Designing a Minibinder for a Bacillales Single-Stranded DNA-Binding Protein

A helical tyrosine is the landmark of this site on the target, a single-stranded DNA-binding protein from Bacillales. Every structure and outcome here reflects a computed view of the interface, with nothing measured at the bench.

Target: MFNNVTLVGRFTRDPELTYTKDGTAVCNFTLAVQRSFRNMHGDIDADFIPVTVWRKQAENTSLYCHKGALVGVTGRINTRIYENKDQKRVQMVEVNADQVRFLKLNGSSETSRTPVNREEKPLTPVHPSESAAMTKTT

Starting binder: QSSDYVSRAVRQELRDVARRVRDKYLAKGGSREAIRASLRSRENDAAEMFGGLGFSPDAVRAAWREIRDEVIAELDQ

Folding the sequences together gives this model.
Amino acid sequence: MFNNVTLVGRFTRDPELTYTKDGTAVCNFTLAVQRSFRNMHGDIDADFIPVTVWRKQAENTSLYCHKGALVGVTGRINTRIYENKDQKRVQMVEVNADQVRFLKLNGSSETSRTPVNREEKPLTPVHPSESAAMTKTT
Amino acid sequence: QSSDYVSRAVRQELRDVARRVRDKYLAKGGSREAIRASLRSRENDAAEMFGGLGFSPDAVRAAWREIRDEVIAELDQ
């Protein structure tokens, strides 16, 4: 049966690597996937898609990806149905990913705020919040 | 683009990942040989991760090997 999905989206936060009690690596994350049209206010809305990836791909996702990374995801849709306390059926939808691949690098997500790599400048200050706020100008 | 080129941005990402792997093994008491073996085993993963950006898989693997050696040589400092 056909159950294939391809997504292009950005991580909403750094992906978190965890392990089952059997030692199997798993990574759960949410992708922000932009819609192809503008709303009434001229903005492009996003869909927030829960994604799960396992084993080697979970480790690679945690090693390579961070908040804001633009990736392509291939996988399949899973659904779950459960009852809440009001005896109502609630359907949950998620994507089980087979592959996660970069589609843009960090420094090119907005074509960079300057051509110069941030690492050449930001390494001097060590006050995390103040340095980050003063250095970032987007 | 078809042969050995990998951009500076991709090389930076590969270097950051290789350092994360090395540092995790060091924290567990891993030897230089264990670190090198771990980095070698991840060469194909690196090529797969960047397959959507249009770089040759062989070029990414070659860059990873160069970066592996650089990251290991940093242990001599």

That tyrosine, Y64, forms a hydrophobic patch with the target's L63, F102 and L105. The binder's first helix covers it with A9, V10, V17 and V21, its second helix with M49 and F50, and the following loop with L53. Each mutant is compared with its parent, the best design so far.

1. With A to L at position 46, the predicted complex is looser than the parent's. A46, in the second helix, only grazes the target's Y64, and the mutant has no reliable placement. There may be too little room for leucine, so alanine stays.

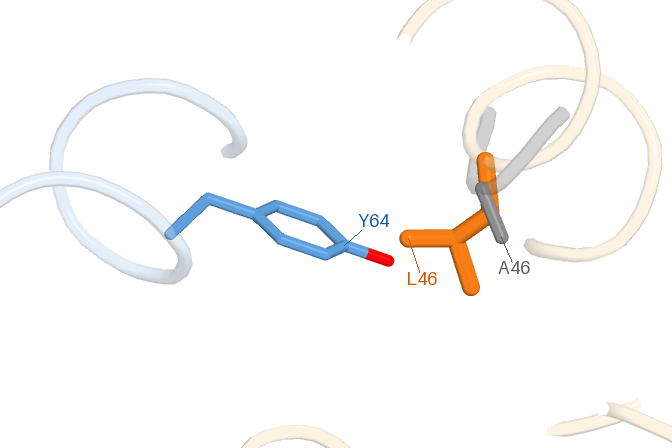
A to L at position 46 near Y64, overlaid on the parent's pose, with the old side chain gray, the new one orange and target residues blue. These views use one predicted model apiece and draw its polar contacts as dashes; the text counts only contacts that most of the models share.

2. E to N at position 13 performs far better in the prediction and gives a new parent. In the first helix, E13 only brushes the target's Y64, H66, F102 and L105, whereas N13 hydrogen-bonds to the backbone of Y64. The binder shifts, and its M49 leaves the target's V100. A short, neutral amide can donate a hydrogen bond and probably suits this hydrophobic border better than a carboxylate.

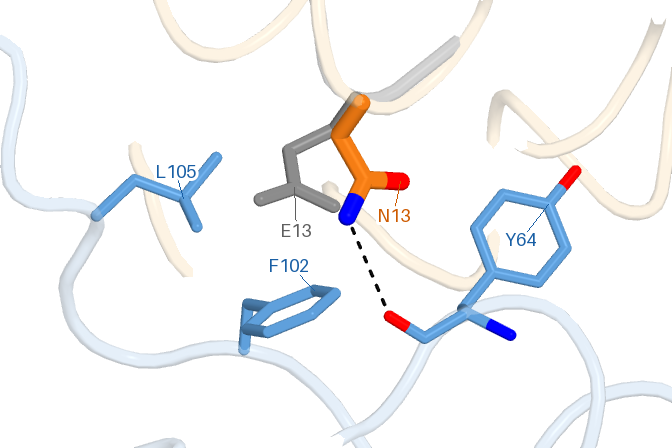
E to N at position 13 with Y64, F102 and L105, the old binder overlaid on the new pose.

3. K to S at position 28 probably makes no real difference to predicted affinity. The pose moves, but neither side chain at this first-helix position keeps contact with the target. The parent stands.

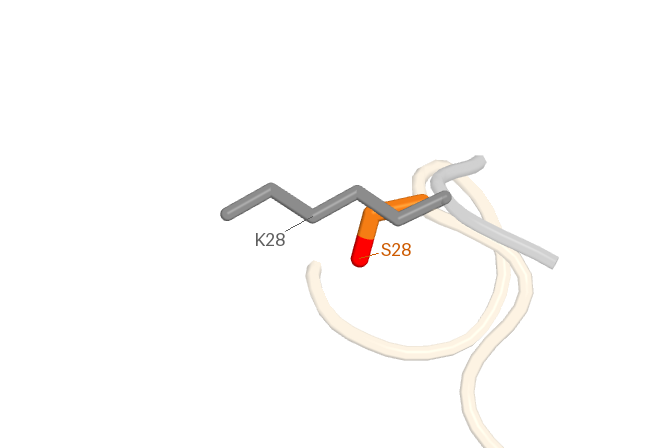
K to S at position 28, with no target residue near enough to draw.

4. Combining R to I at position 42 with F to M at position 50 gives a mutant expected to associate far less readily. In the parent's second helix, R42 skims the target's E59, N60 and L63, while F50 lies against Y64, F102 and L105. The mutant has no dependable pose and is discarded. Losing the aromatic ring could explain this, as could losing the charge near E59.

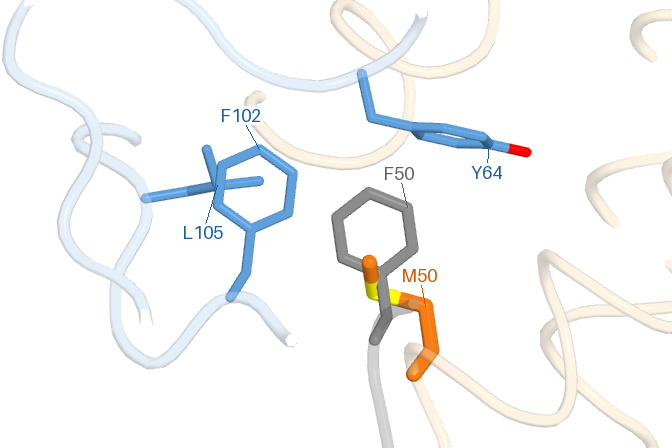
F to M at position 50 with Y64, F102 and L105, overlaid on the parent's pose.

5. V to T at position 17 makes a much worse binder in the model, so valine stays. Both residues rest on the target's L63 and Y64, although the pose shifts. The shapes are nearly identical, which suggests that the cost comes from putting a hydroxyl against a nonpolar surface.

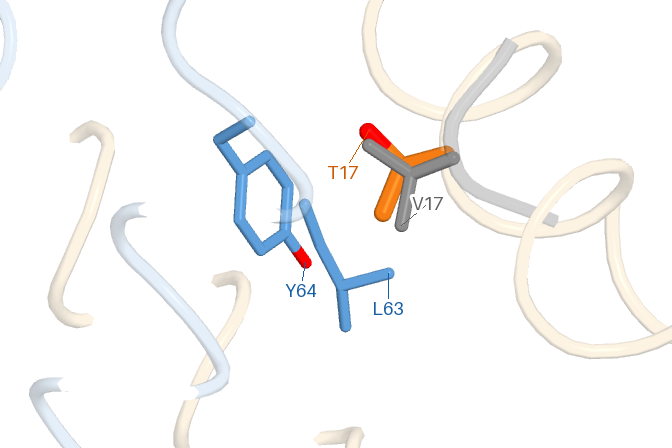
V to T at position 17 with L63 and Y64.

6. F to Y at position 50, together with L to S at position 53, is dropped for weaker predicted binding. Y50 keeps the target's Y64 and F102 but loses L105, and S53 only grazes the F102 to K104 stretch that leucine covers. As the binder shifts, A9 and V10 also leave L105, and M49 trades N60 for V100. Uncovering L105 may be the cost, but neither substitution can be singled out.

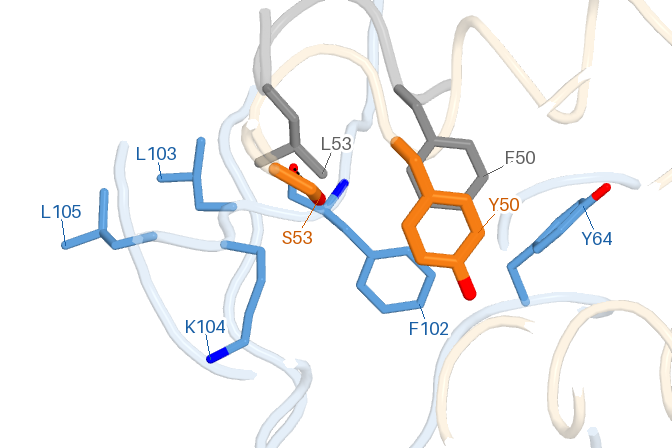
F to Y at position 50 and L to S at position 53, with Y64 and F102 through L105.

7. With M to Q at position 49, the modelled complex is much looser, and the parent stands. M49 fits against the target's N60, Y64 and F102. Q49 retains Y64 and the backbone hydrogen bond with F102 but loses the other packing. In the shifted pose, the binder's A9 also leaves L105, and L53 leaves F102. A polar amide seems a poor replacement for a thioether between aromatic rings.

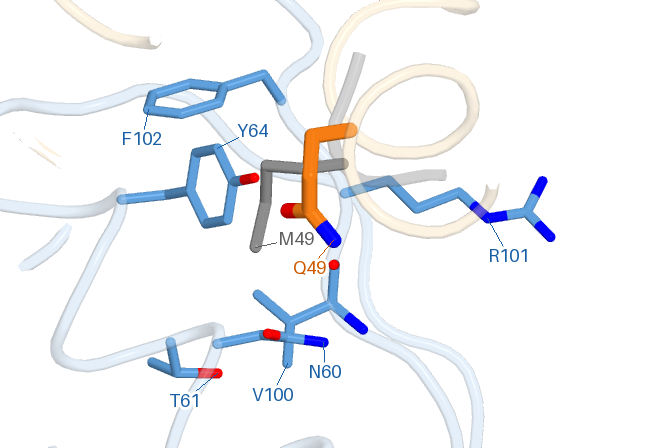
M to Q at position 49 with N60, Y64, F102 and their neighbors.

8. The mutant carrying V to I at position 10 and A to W at position 46 performs far worse in the prediction and is set aside. The parent's V10 touches the target's L105 and its A46 sits just off Y64, but the mutant cannot be placed reliably. Crowding at position 46 would agree with mutant 1, though I10 may contribute.

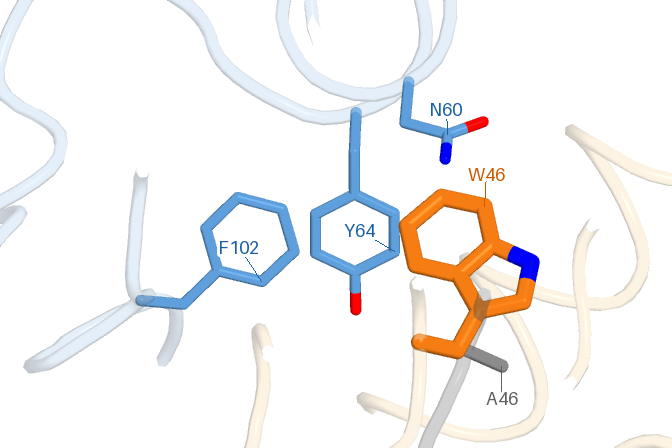
A to W at position 46 with N60, Y64 and F102.

9. L to V at position 14 probably lowers affinity, as computed, so leucine is retained. L14 makes glancing contact with the target's Y64, which V14 loses as the pose shifts. So light a contact hardly explains the result. Valine's lower helix propensity may also matter.

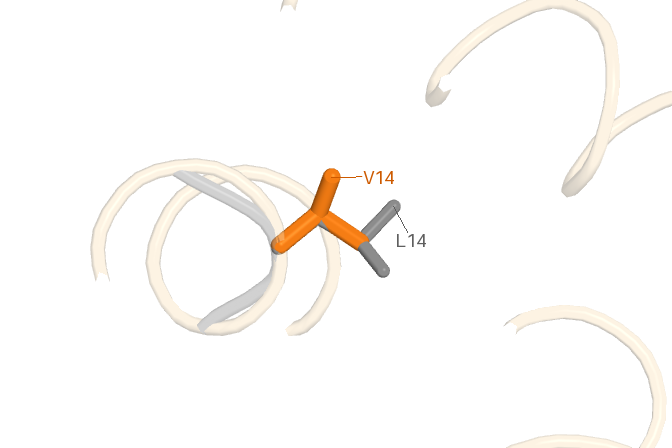
L to V at position 14, the old binder overlaid on the new pose, with no target residue in range.

10. With M to F at position 49 and F to W at position 50, predicted association is far poorer, and neither is kept. The parent's pair already covers the target's N60, Y64, F102 and L105, and the mutant finds no convincing pose. Two larger side chains together may overfill this space.

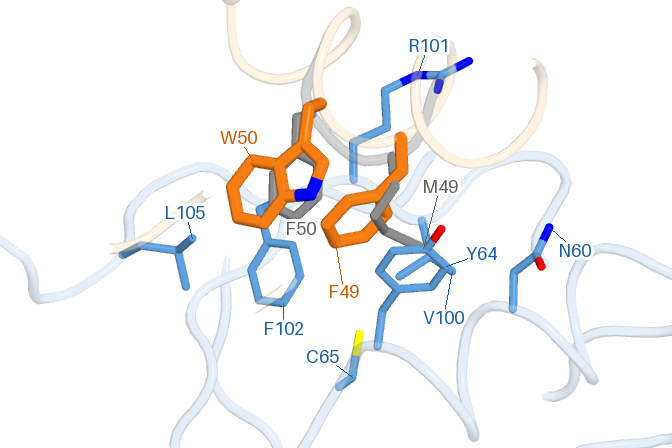
M to F at position 49 and F to W at position 50 around N60, Y64, F102 and L105, overlaid on the parent's pose.

11. K to E at position 28, with L to T at position 53, makes a better predicted binder and becomes the parent. Position 28 still has no lasting target contact. T53 keeps the target's F102 and L103 but releases K104, and in the shifted pose the binder's G52 gains a backbone hydrogen bond with F102. Threonine may let the loop settle closer, though this pair alone cannot assign credit.

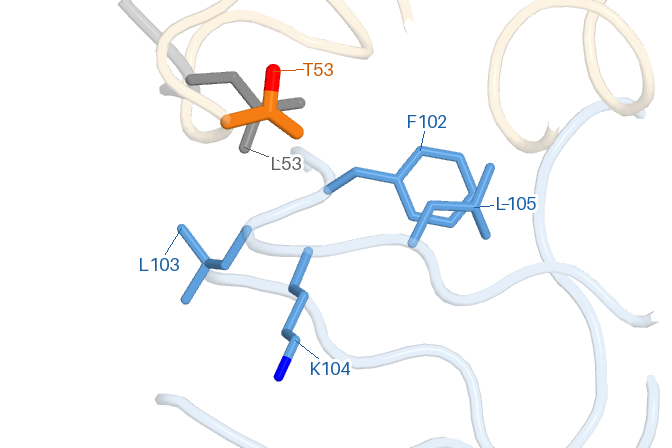
L to T at position 53 with F102, L103, K104 and L105.

12. T to L at position 53 is dropped because predicted binding weakens. Leucine regains the target's K104, but the bond between the binder's G52 and F102 disappears. Since E28 is unchanged, this reversal isolates a benefit from threonine. Its compact, branched shape may fit the loop better, even though it touches fewer target residues.

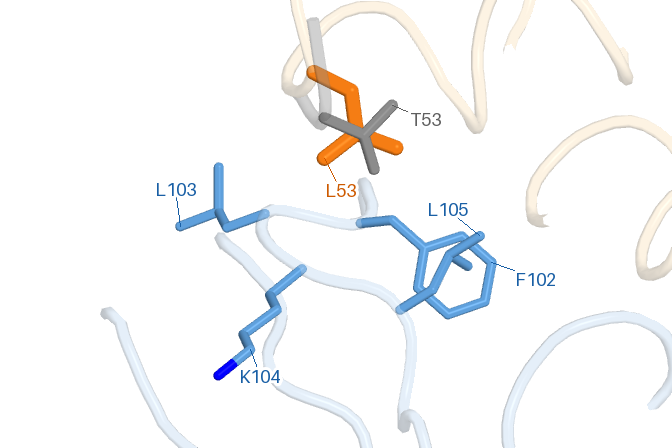
T to L at position 53 with F102, L103, K104 and L105.

13. With R to Y at position 8 and V to I at position 17, the complex is predicted to be much looser, and the parent stands. R8 only brushes the target's S109 and E110, whereas V17 sits on L63 and Y64. The mutant has no reliable pose. Its central position makes 17 the likelier cause, but the pair cannot prove that.

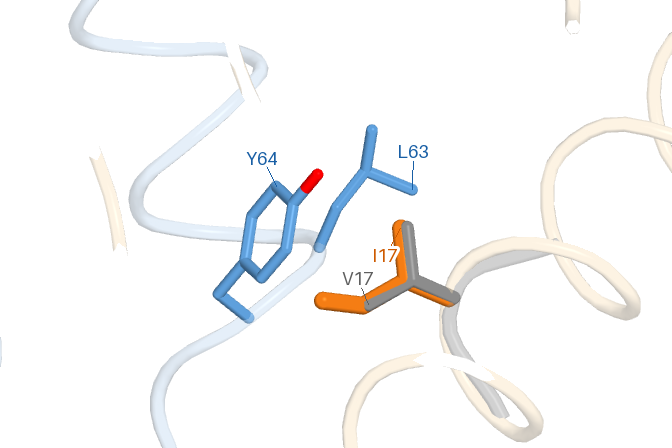
V to I at position 17 with L63 and Y64, overlaid on the parent's pose.

14. R to E at position 20, paired with F to Y at position 50, performs far worse in the model and is discarded. R20 lies against the target's L63 and hydrogen-bonds to its backbone, and F50 covers Y64, F102 and L105. No dependable pose remains. Glutamate cannot donate that bond, and tyrosine brings a hydroxyl to a hydrophobic patch, so either could be responsible.

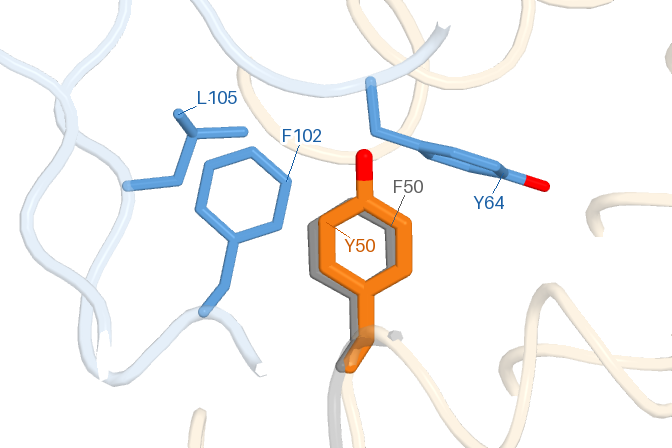
F to Y at position 50 with Y64, F102 and L105, overlaid on the parent's pose.

15. V to I at position 17, on its own, probably costs a great deal of predicted affinity, so valine stays. Its packing on the target's L63 and Y64 gives way to an uncertain pose, enough to account for mutant 13. Taken with mutant 5, this suggests a snug nonpolar space that tolerates neither a hydroxyl nor an extra carbon.

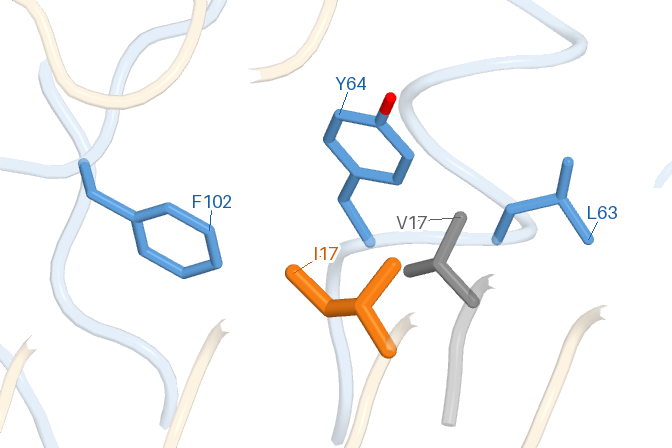
V to I at position 17 with L63, Y64 and F102.

16. G to S at position 51 is expected to make the binder associate more readily, and it is carried forward. G51 has no stable target contact, while S51 lightly touches the target's R101. The binder's G52 loses its backbone bond with F102, so that bond is evidently dispensable. These contacts do not explain the gain, though serine may restrain the loop.

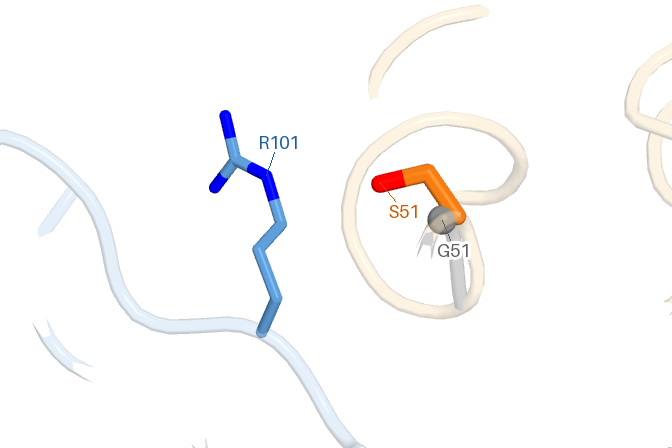
G to S at position 51 with R101, the old binder overlaid on the new pose.

Mutant 16 is the best design overall, carrying N13, E28, S51 and T53. Its interface is confidently modelled, and it is predicted to bind far better than the starting design.

Final binder: QSSDYVSRAVRQNLRDVARRVRDKYLAEGGSREAIRASLRSRENDAAEMFSGTGFSPDAVRAAWREIRDEVIAELDQ

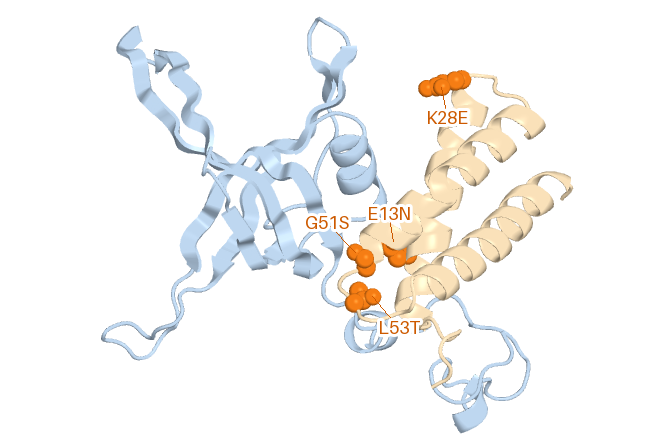
The final complex, with the target pale blue, the binder pale orange and side chains that differ from the start as orange spheres.

For this target, the predictions favor closely fitted nonpolar side chains over Y64 and its neighbors. On the binder, that means valine at 17 against L63 and Y64, and methionine at 49 against N60, Y64 and F102. Phenylalanine at 50 spans Y64, F102 and L105, though it is never varied alone. The binder's A9 and V10 cover L105, and its V21 covers L63.

Around this core, the predictions favor asparagine at 13 to bond with the target's backbone at Y64, and serine at 51 and threonine at 53 in the loop. The binder's R20 bonds to the backbone of L63, and its D45 forms a salt bridge with K56, though neither is tested in isolation. The changes to avoid are added bulk at 17 or 46, polar groups at 17 or 49, and shortening leucine 14 to valine.